Interviewer: The target is a DUF427 domain-containing protein, with this sequence: MTAIPAARDVRTTPEGLLWAPSERWVRGRTGGITVVDSRHPVLVWEPGVPVPLYAFPRADVREDLLHPAKNPRTGTHTGSRIFYDVELDGERLENAAWTFPADDLAGHIAFEWFRRSGRGLEHWYEEEEEIFIHPRDPYKRVDAVPSSRHVQVEIDGTLVADTHRPVLLFETGLPTRYYMPREDVRLDLLRPSDLSTGCPYKGTATYWAWPGEGDEPANLVWSYPEPLPAVAAVKDLLAFYNEAVDITVDGERLGRPVTPFTSKRPGQDSRRAESGPAPCSGAPSPRSE

The starting binder is: GELEILEALSDQAYDESRDFMLDKYGDFGVSTEDEKQEVLNSDAFMIYAGNRYQELQDEYFNQ

A model of the two together, with the target as the first chain:
Amino acid sequence: MTAIPAARDVRTTPEGLLWAPSERWVRGRTGGITVVDSRHPVLVWEPGVPVPLYAFPRADVREDLLHPAKNPRTGTHTGSRIFYDVELDGERLENAAWTFPADDLAGHIAFEWFRRSGRGLEHWYEEEEEIFIHPRDPYKRVDAVPSSRHVQVEIDGTLVADTHRPVLLFETGLPTRYYMPREDVRLDLLRPSDLSTGCPYKGTATYWAWPGEGDEPANLVWSYPEPLPAVAAVKDLLAFYNEAVDITVDGERLGRPVTPFTSKRPGQDSRRAESGPAPCSGAPSPRSE
Amino acid sequence: GELEILEALSDQAYDESRDFMLDKYGDFGVSTEDEKQEVLNSDAFMIYAGNRYQELQDEYFNQ
């Protein structure tokens, strides 16, 4: 009888990077130029960083646009990386790429992905889908599933939503989110918010605030008006932070999870740091087993 | 009681995770307050902090 194969093909380098091959066709573009075009990308997880980046075989990269970094990064966390600037049409993206000369990944070039604010390439694609923020982790599940369960949501003792047609979203490491049809939500009790957040798995969320008690409205409700295809079932449905509302499912009141972000609700510290976590990036549920 | 302990552990997880992530990304050039806030609003930070919180709970309640 053959032993069951390992669940994933993840390798570890001497410097503690995790990496795995990907079958996705990945393109990276900036200034109208395709800098990366690869059918052989590698997913790379930095030590202590639970979301991946891509690295690519050198042959799949426009290496003629890469120049040794003018001001290379150094420090404890950079290890043996050799940094490159990407230079195109008089614009220089400093430290936007690097190699691993003393590592299993020596034949690959990695690119900055974490920060969208102009530090890396402008556009990234997995197949024909533009992706944002970071590569999608193939070991993470995001399942949007239509249901007939009876779901009720109360905020500060007021019934705000009541449906028998939710879409339940099961996401690795997050509480189950209950997406409600708009007609089953008391939108008249909510205020539209100008908060907007991105998720590489679900798309761009828009928010509604609960005016409630206290000095400031709380951005407790979100929706994806243009969800990514994999979660199309949640289009225009409204979801609530389990951490901050009371949810009853089939007559059973759920406990509220406690997370590192329970006291750090979106908009609570609004002067400079008012962005809240994206719904897909929330903390894992408290252990319940 | 237990809720106060969970809240303390969650705050500890947040603080430790912030210190680690800002130290790590400082080596990768994150230096302005806007850039630091971008790190703290990232799903990488959220996932890291959630994992750290679970570790602290396991340590506290299983020891």
């Amino acid at each position: 009888m053959t032993a069951i194969p390992a669940a994933r093909d993840v390798r570890t380098t001497p410097e503690g990077l995790l990496w795995a091959p990907s079958e996705r066709w990945v393109r990276g573009r900036t200034g109208g130029i395709t800098v990366v075009d690869s059918r052989h990308p590698v997913l790379v997880w930095e030590p202590g960083v639970p979301v991946p980046l891509y690295a690519f075989p050198r042959a799949d990269v426009r290496e003629d646009l890469l120049h040794p970094a003018k001001n290379p990064r150094t420090g404890t966390h950079t290890g043996s990386r050799i940094f490159y600037d990407v230079e195109l049409d008089g614009e220089r993206l400093e430290n936007a790429a690097w190699t691993f000369p003393a590592d299993d990944l020596a034949g690959h070039i990695a690119f900055e992905w974490f920060r969208r604010s102009g530090r890396g390439l402008e556009h990234w694609y997995e197949e024909e889908e533009e992706i944002f923020i970071h590569p999608r982790d193939p070991y993470k599940r995001v399942d949007a599933v239509p249901s007939s369960r009876h779901v009720q949501v109360e905020i500060d003792g007021t019934l705000v939503a009541d449906t028998h047609r939710p879409v339940l979203l099961f996401e690795t490491g997050l509480p189950t989110r209950y997406y409600m049809p708009r007609e089953d939500v008391r939108l008249d009790l909510l205020r539209p918010s100008d908060l907007s957040t991105g998720c590489p798995y679900k798309g761009t969320a828009t928010y509604w605030a609960w005016p409630g008690e206290g000095d400031e409205p709380a951005n407790l409700v979100w929706s994806y008006p243009e969800p990514l295809p994999a979660v199309a079932a949640v289009k225009d449905l409204l979801a609530f932070y389990n951490e901050a509302v009371d949810i009853t499912v089939d007559g059973e009141r759920l406990g509220r999870p406690v997370t590192p972000f329970t006291s750090k609700r979106p908009g609570q510290d609004s002067r400079r740091a008012e962005s809240g976590p994206a719904p897909c990036s929330g903390a894992p549920s408290p252990r319940s087993e | 009681g237990e809720l106060e302990i969970l809240e303390a552990l969650s705050d500890q997880a947040y603080d430790e995770s912030r210190d680690f992530m800002l130290d790590k990304y400082g080596d990768f050039g994150v230096s302005t307050e806007d850039e630091k806030q971008e790190v703290l609003n990232s799903d990488a930070f959220m996932i890291y902090a959630g994992n750290r919180y679970q570790e602290l709970q396991d340590e506290y309640f299983n020891q």

Designer: All structures here are predicted, and every verdict on binding is computed from them rather than measured.

Interviewer: What does Met46Arg do to the binder?

Designer: It makes a far poorer predicted binder. Met46, in helix 3, rests against the target's Phe261 and Pro277, whereas the arginine candidate cannot be placed reliably. A charge probably suits that nonpolar patch badly.

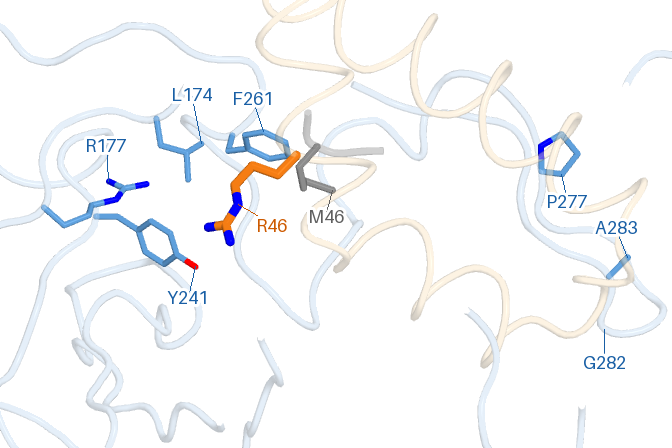
Met46Arg near target Phe261 and Pro277, with the old side chain gray, the new one orange and target residues blue. The close-ups each come from a single predicted structure, whose polar contacts are dashed; the text follows the consensus of the predictions, so the two can differ.

Interviewer: And Tyr48Ala, in the same helix?

Designer: Predicted binding improves, and this becomes the parent sequence. Tyrosine touches target Gly48 and Pro50; alanine keeps only Pro50. Binder Met46 loses target Pro277, but helix 1 gains contacts with the target's Val49, His77 and Pro260. The smaller side chain may let the binder settle differently.

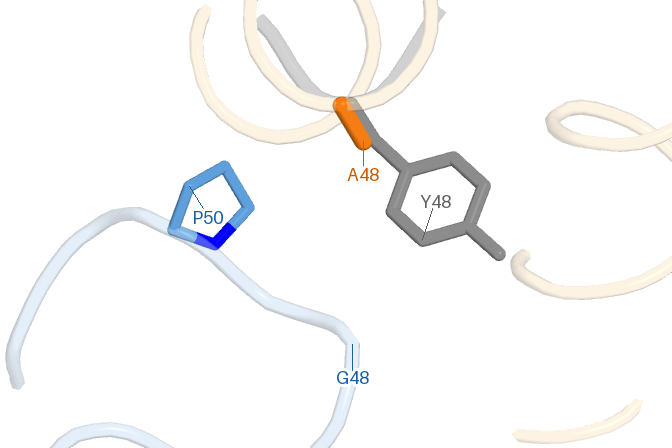
Tyr48Ala beside target Gly48 and Pro50.

Interviewer: How about Ser10Tyr, Glu38Val and Ala48Leu together?

Designer: That candidate scores below the parent sequence. Tyr10 lies along target Val258 to Pro260, but binder Tyr14 loses target Pro260 and Phe261. Val38 has no lasting contact, and Leu48 simply retains target Pro50. The added bulk may displace existing contacts.

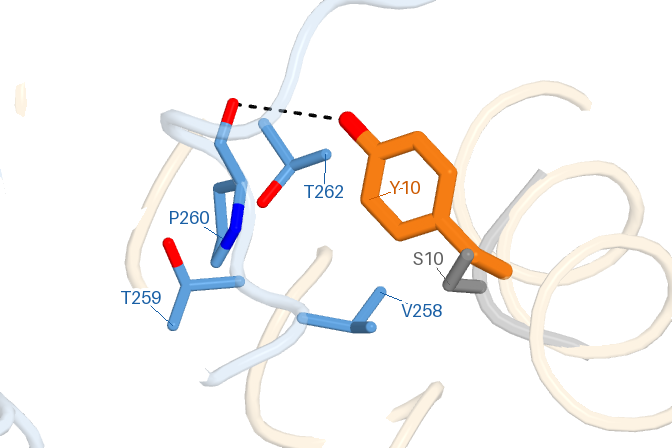
Ser10Tyr with target Val258, Thr259 and Pro260.

Interviewer: What about Leu40Arg, Ser42Trp and Asn51Ile?

Designer: Predicted binding is greatly reduced, with no dependable pose. The original residues, in helix 2, the following loop and helix 3, only graze the target, so their contacts don't explain the drop.

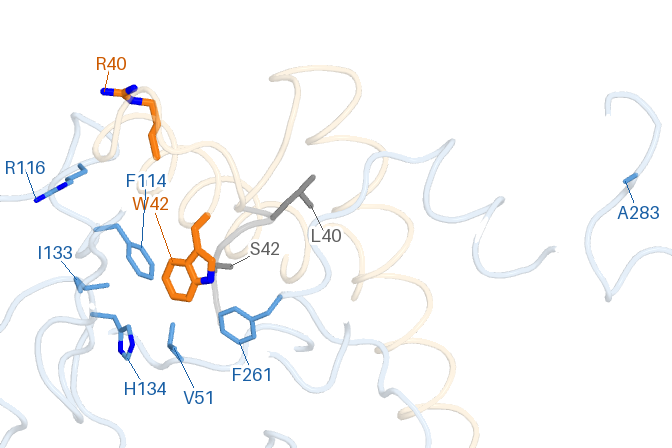
Ser42Trp and Leu40Arg with target Phe114, His134 and Ala283.

Interviewer: And Asp11Glu, Phe28Gln and Tyr53Phe?

Designer: Predicted binding is about unchanged, so the parent sequence stays. At the end of helix 1, Phe28 nestles among target His77, Thr78, Arg81, Phe83 and Trp98. Glutamine trades that for a hydrogen bond to target Glu112, which may compensate. Phe53 keeps its packing but lacks the hydroxyl that bonds to target Val258's backbone, and Glu11 makes little contact.

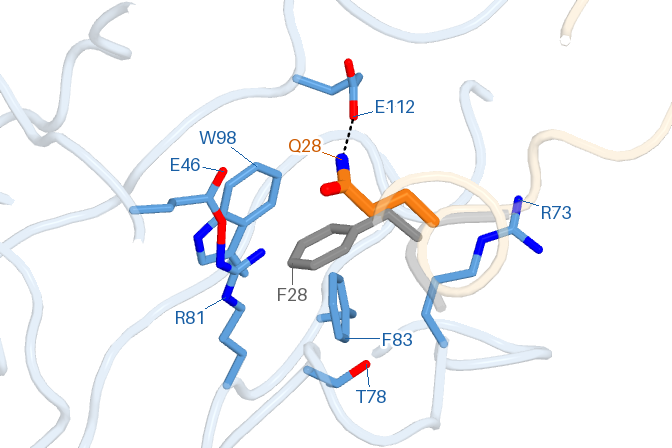
Phe28Gln among target Arg81, Phe83, Trp98 and Glu112.

Interviewer: What does Val30Ala do?

Designer: It is predicted to be harmless, without a gain, and isn't kept. This loop valine only brushes target Arg116 and Arg119, and alanine still brushes the latter, so there seems little to lose.

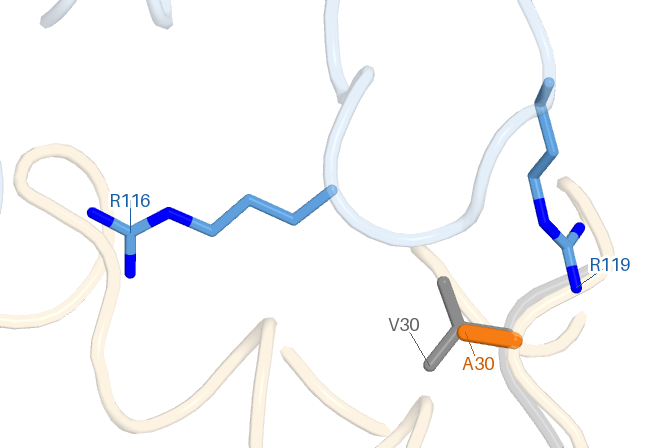
Val30Ala near target Arg116 and Arg119.

Interviewer: How do Tyr25Lys, Glu38Ile and Asp43Ala fare?

Designer: The candidate is predicted to bind far worse, and its placement is uncertain. In the parent sequence, Tyr25 and Glu38 hardly reach the target, while Asp43, in helix 3, hydrogen-bonds to target His134. Losing that bond is a plausible cause, though it isn't tested alone.

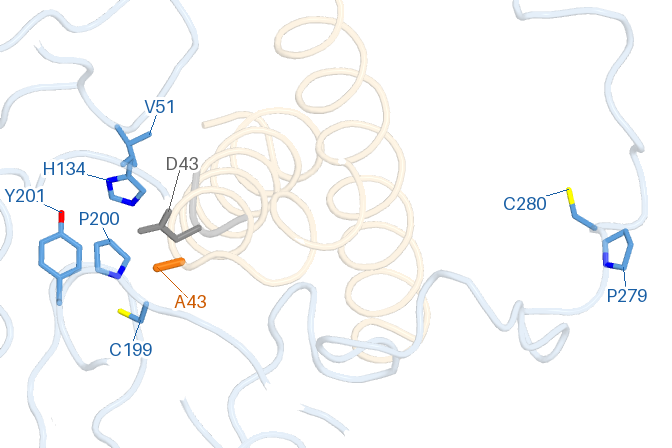
Asp43Ala with target His134 and Cys280.

Interviewer: And Asp27Leu, Gly29Asp and Met46Leu?

Designer: Together they are predicted to be very harmful, leaving no trustworthy pose. Asp27 bonds to the backbone of target Thr76 and His77, which a leucine side chain cannot do. Gly29's backbone bonds to target Arg119, and Met46 meets target Phe261 and Pro279. Any of these substitutions could be responsible.

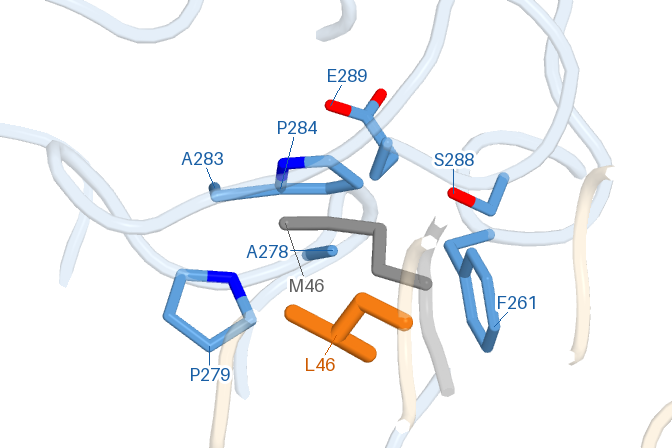
Met46Leu near target Phe261 and Pro279.

Interviewer: What happens with Asp11Pro, Ser42Arg and Ala49Ile?

Designer: This scores far below the parent sequence and has no convincing placement. Asp11 and Ser42 make little or no contact, but Ala49 sits against target Pro260 and Phe261. Isoleucine might crowd that spot, and proline might disrupt helix 1.

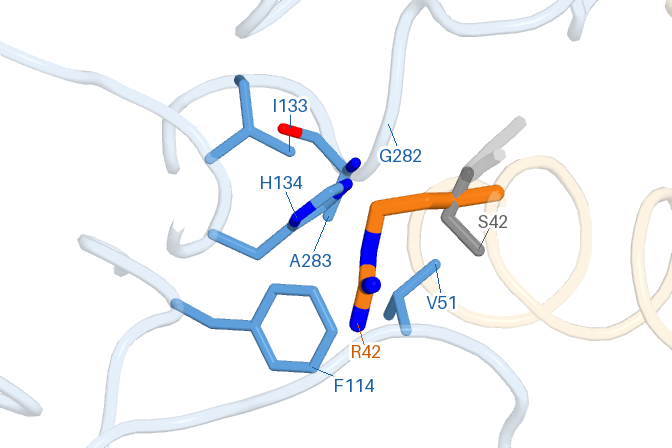
Ser42Arg, laid onto the parent sequence's pose, near target His134, Gly282 and Ala283.

Interviewer: And Glu7Asp, in helix 1?

Designer: Predicted binding stays about level, so it isn't carried forward. Glutamate skims target Val258, while aspartate forms a salt bridge with target Arg265, and binder Asp11 pairs with target Arg272. Such pairs may only repay the cost of shedding water.

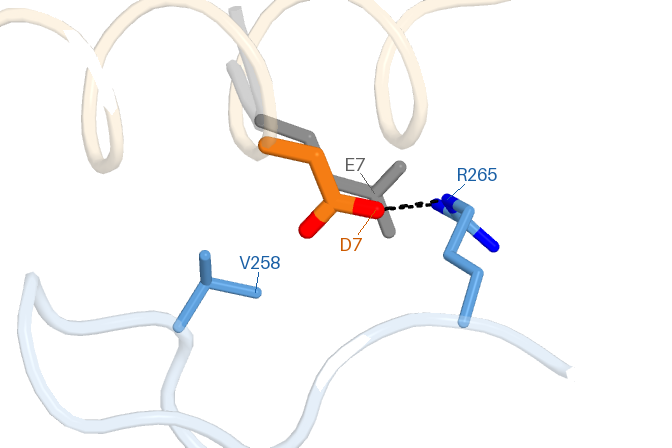
Glu7Asp with target Val258 and Arg265.

Interviewer: What about Leu3Arg, Lys24Tyr and Gly50Met?

Designer: This is a better predicted binder and the new parent sequence. Leu3 and Gly50 scarcely touch the target, whereas Arg3 bonds to the backbone of target Arg256 and leans on its Val258, and Met50 reaches target Leu174 and Thr259 to Phe261. Tyr24 replaces lysine's salt bridge to target Glu46 with a hydrogen bond, keeping target Val49 and His77. The pose shifts, and binder Leu6 and Ser10 gain packing. Broader coverage may explain the gain, but no single substitution can be credited.

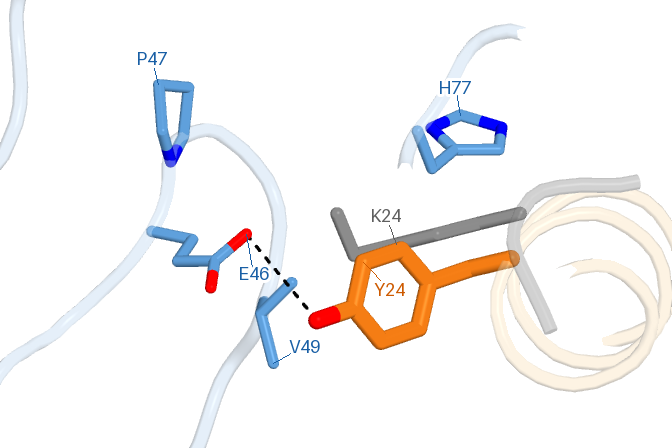
Lys24Tyr beside target Glu46, Val49 and His77.

Interviewer: How about Phe20Tyr, Asp23Pro and Glu35Leu?

Designer: They reduce predicted binding. Tyr20 adds a hydrogen bond to target Pro47's backbone, but Pro23 gives up one to target His77 and may strain helix 1. Target Arg119 loses both its salt bridge with Glu35 and its bond to binder Gly29. Those losses probably outweigh the addition.

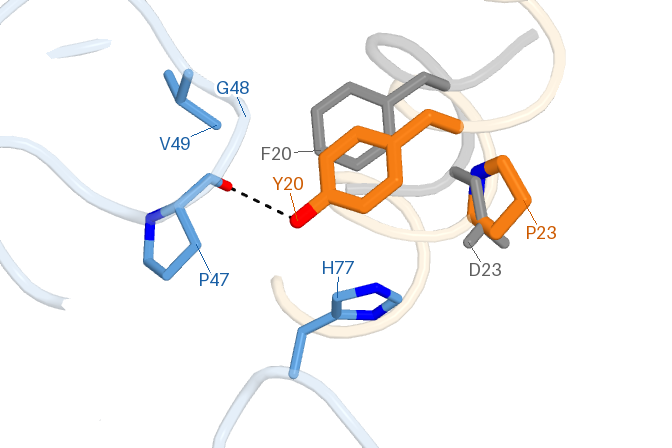
Phe20Tyr and Asp23Pro near target Pro47, Gly48 and His77.

Interviewer: And Glu7Tyr, Glu35His and Glu38Lys?

Designer: That candidate is predicted to bind worse. In a shifted pose, Tyr7, His35 and Lys38 pick up target Arg265, Arg116 and Pro284, respectively, but the same links to target Arg119 disappear. Removing acids from helix 2 may be costly beside these arginines.

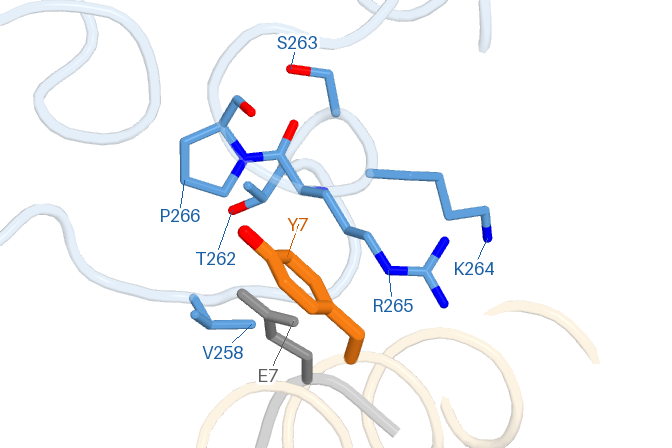
Glu7Tyr with target Val258 and Arg265.

Interviewer: What do Ser10Gly, Ile47Met and Tyr53Met do?

Designer: The candidate scores above the parent sequence and replaces it. Gly10 has less contact than serine with target Thr259 and Pro260. Met47 keeps target Pro50, and Met53 still covers target Val258 to Pro260, without tyrosine's hydrogen bond. Binder Asp43 gains target Cys280 while some other packing is lost, so the contacts don't clearly explain the improvement.

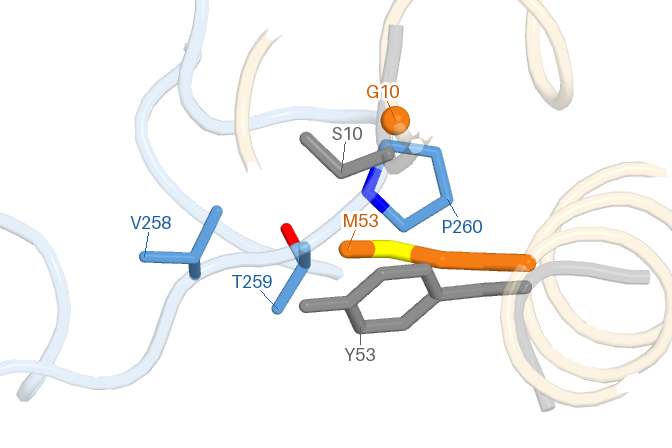
Tyr53Met and Ser10Gly along target Val258, Thr259 and Pro260.

Interviewer: And Tyr14Gln, Asp27Gln and Phe28Thr?

Designer: Predicted binding is essentially unchanged, and the parent sequence stands. Gln14 exchanges ring packing on target Pro260 and Phe261 for bonds to the backbone of target Pro260 and Lys264. Gln27 bonds to target Gly75 and Thr78 instead of Thr76 and His77. Thr28 leaves most of phenylalanine's pocket, keeping target Trp98 and bonding to target Glu112. New polar contacts seem to offset lost packing.

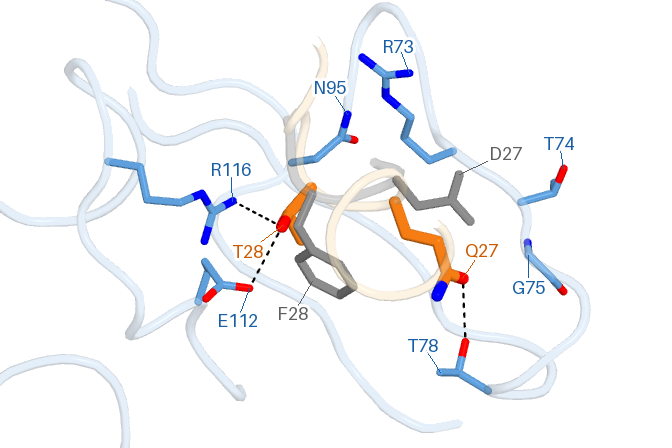
Phe28Thr and Asp27Gln near target Gly75, Thr78 and Glu112, with the old binder laid onto the new pose.

Interviewer: Which design is best overall?

Designer: The one carrying Leu3Arg, Ser10Gly, Lys24Tyr, Ile47Met, Tyr48Ala, Gly50Met and Tyr53Met. It is predicted to bind far better than the start, with a confidently modelled interface. Its sequence is: GEREILEALGDQAYDESRDFMLDYYGDFGVSTEDEKQEVLNSDAFMMAAMNRMQELQDEYFNQ

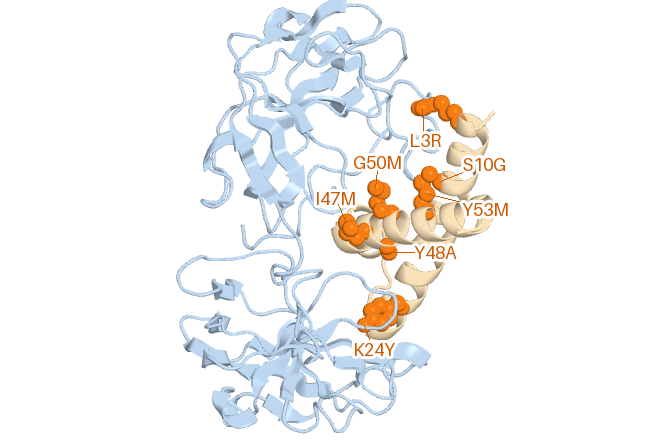
The whole final complex, with the target pale blue, the binder pale orange and side chains that differ from the start as orange spheres.

Interviewer: So what does this target want from a binder?

Designer: The predictions favor largely nonpolar coverage of target Val258 to Phe261, here supplied by binder Leu6, Tyr14, Phe45, Met46, Ala49, Met50 and Met53, with Arg3 bonding alongside. Against target Pro50 they favor a small residue at binder position 48, the only improvement shown by a lone substitution.

They also favor keeping the binder's polar anchors: Asp23 near target His77, Gly29 and an acid at position 35 facing target Arg119, and Asp43 at target His134, although that evidence comes from combined substitutions. Binder Tyr24 and Phe28 pack around target His77, yet positions 14, 27 and 28 can take neutral polar side chains that find hydrogen-bond partners.

The predictions argue against arginine at binder position 46 and, more tentatively, against prolines in helix 1 and bulky residues at positions 10, 42 and 49. Extra contacts alone do not ensure better predicted binding, especially when existing ones are given up.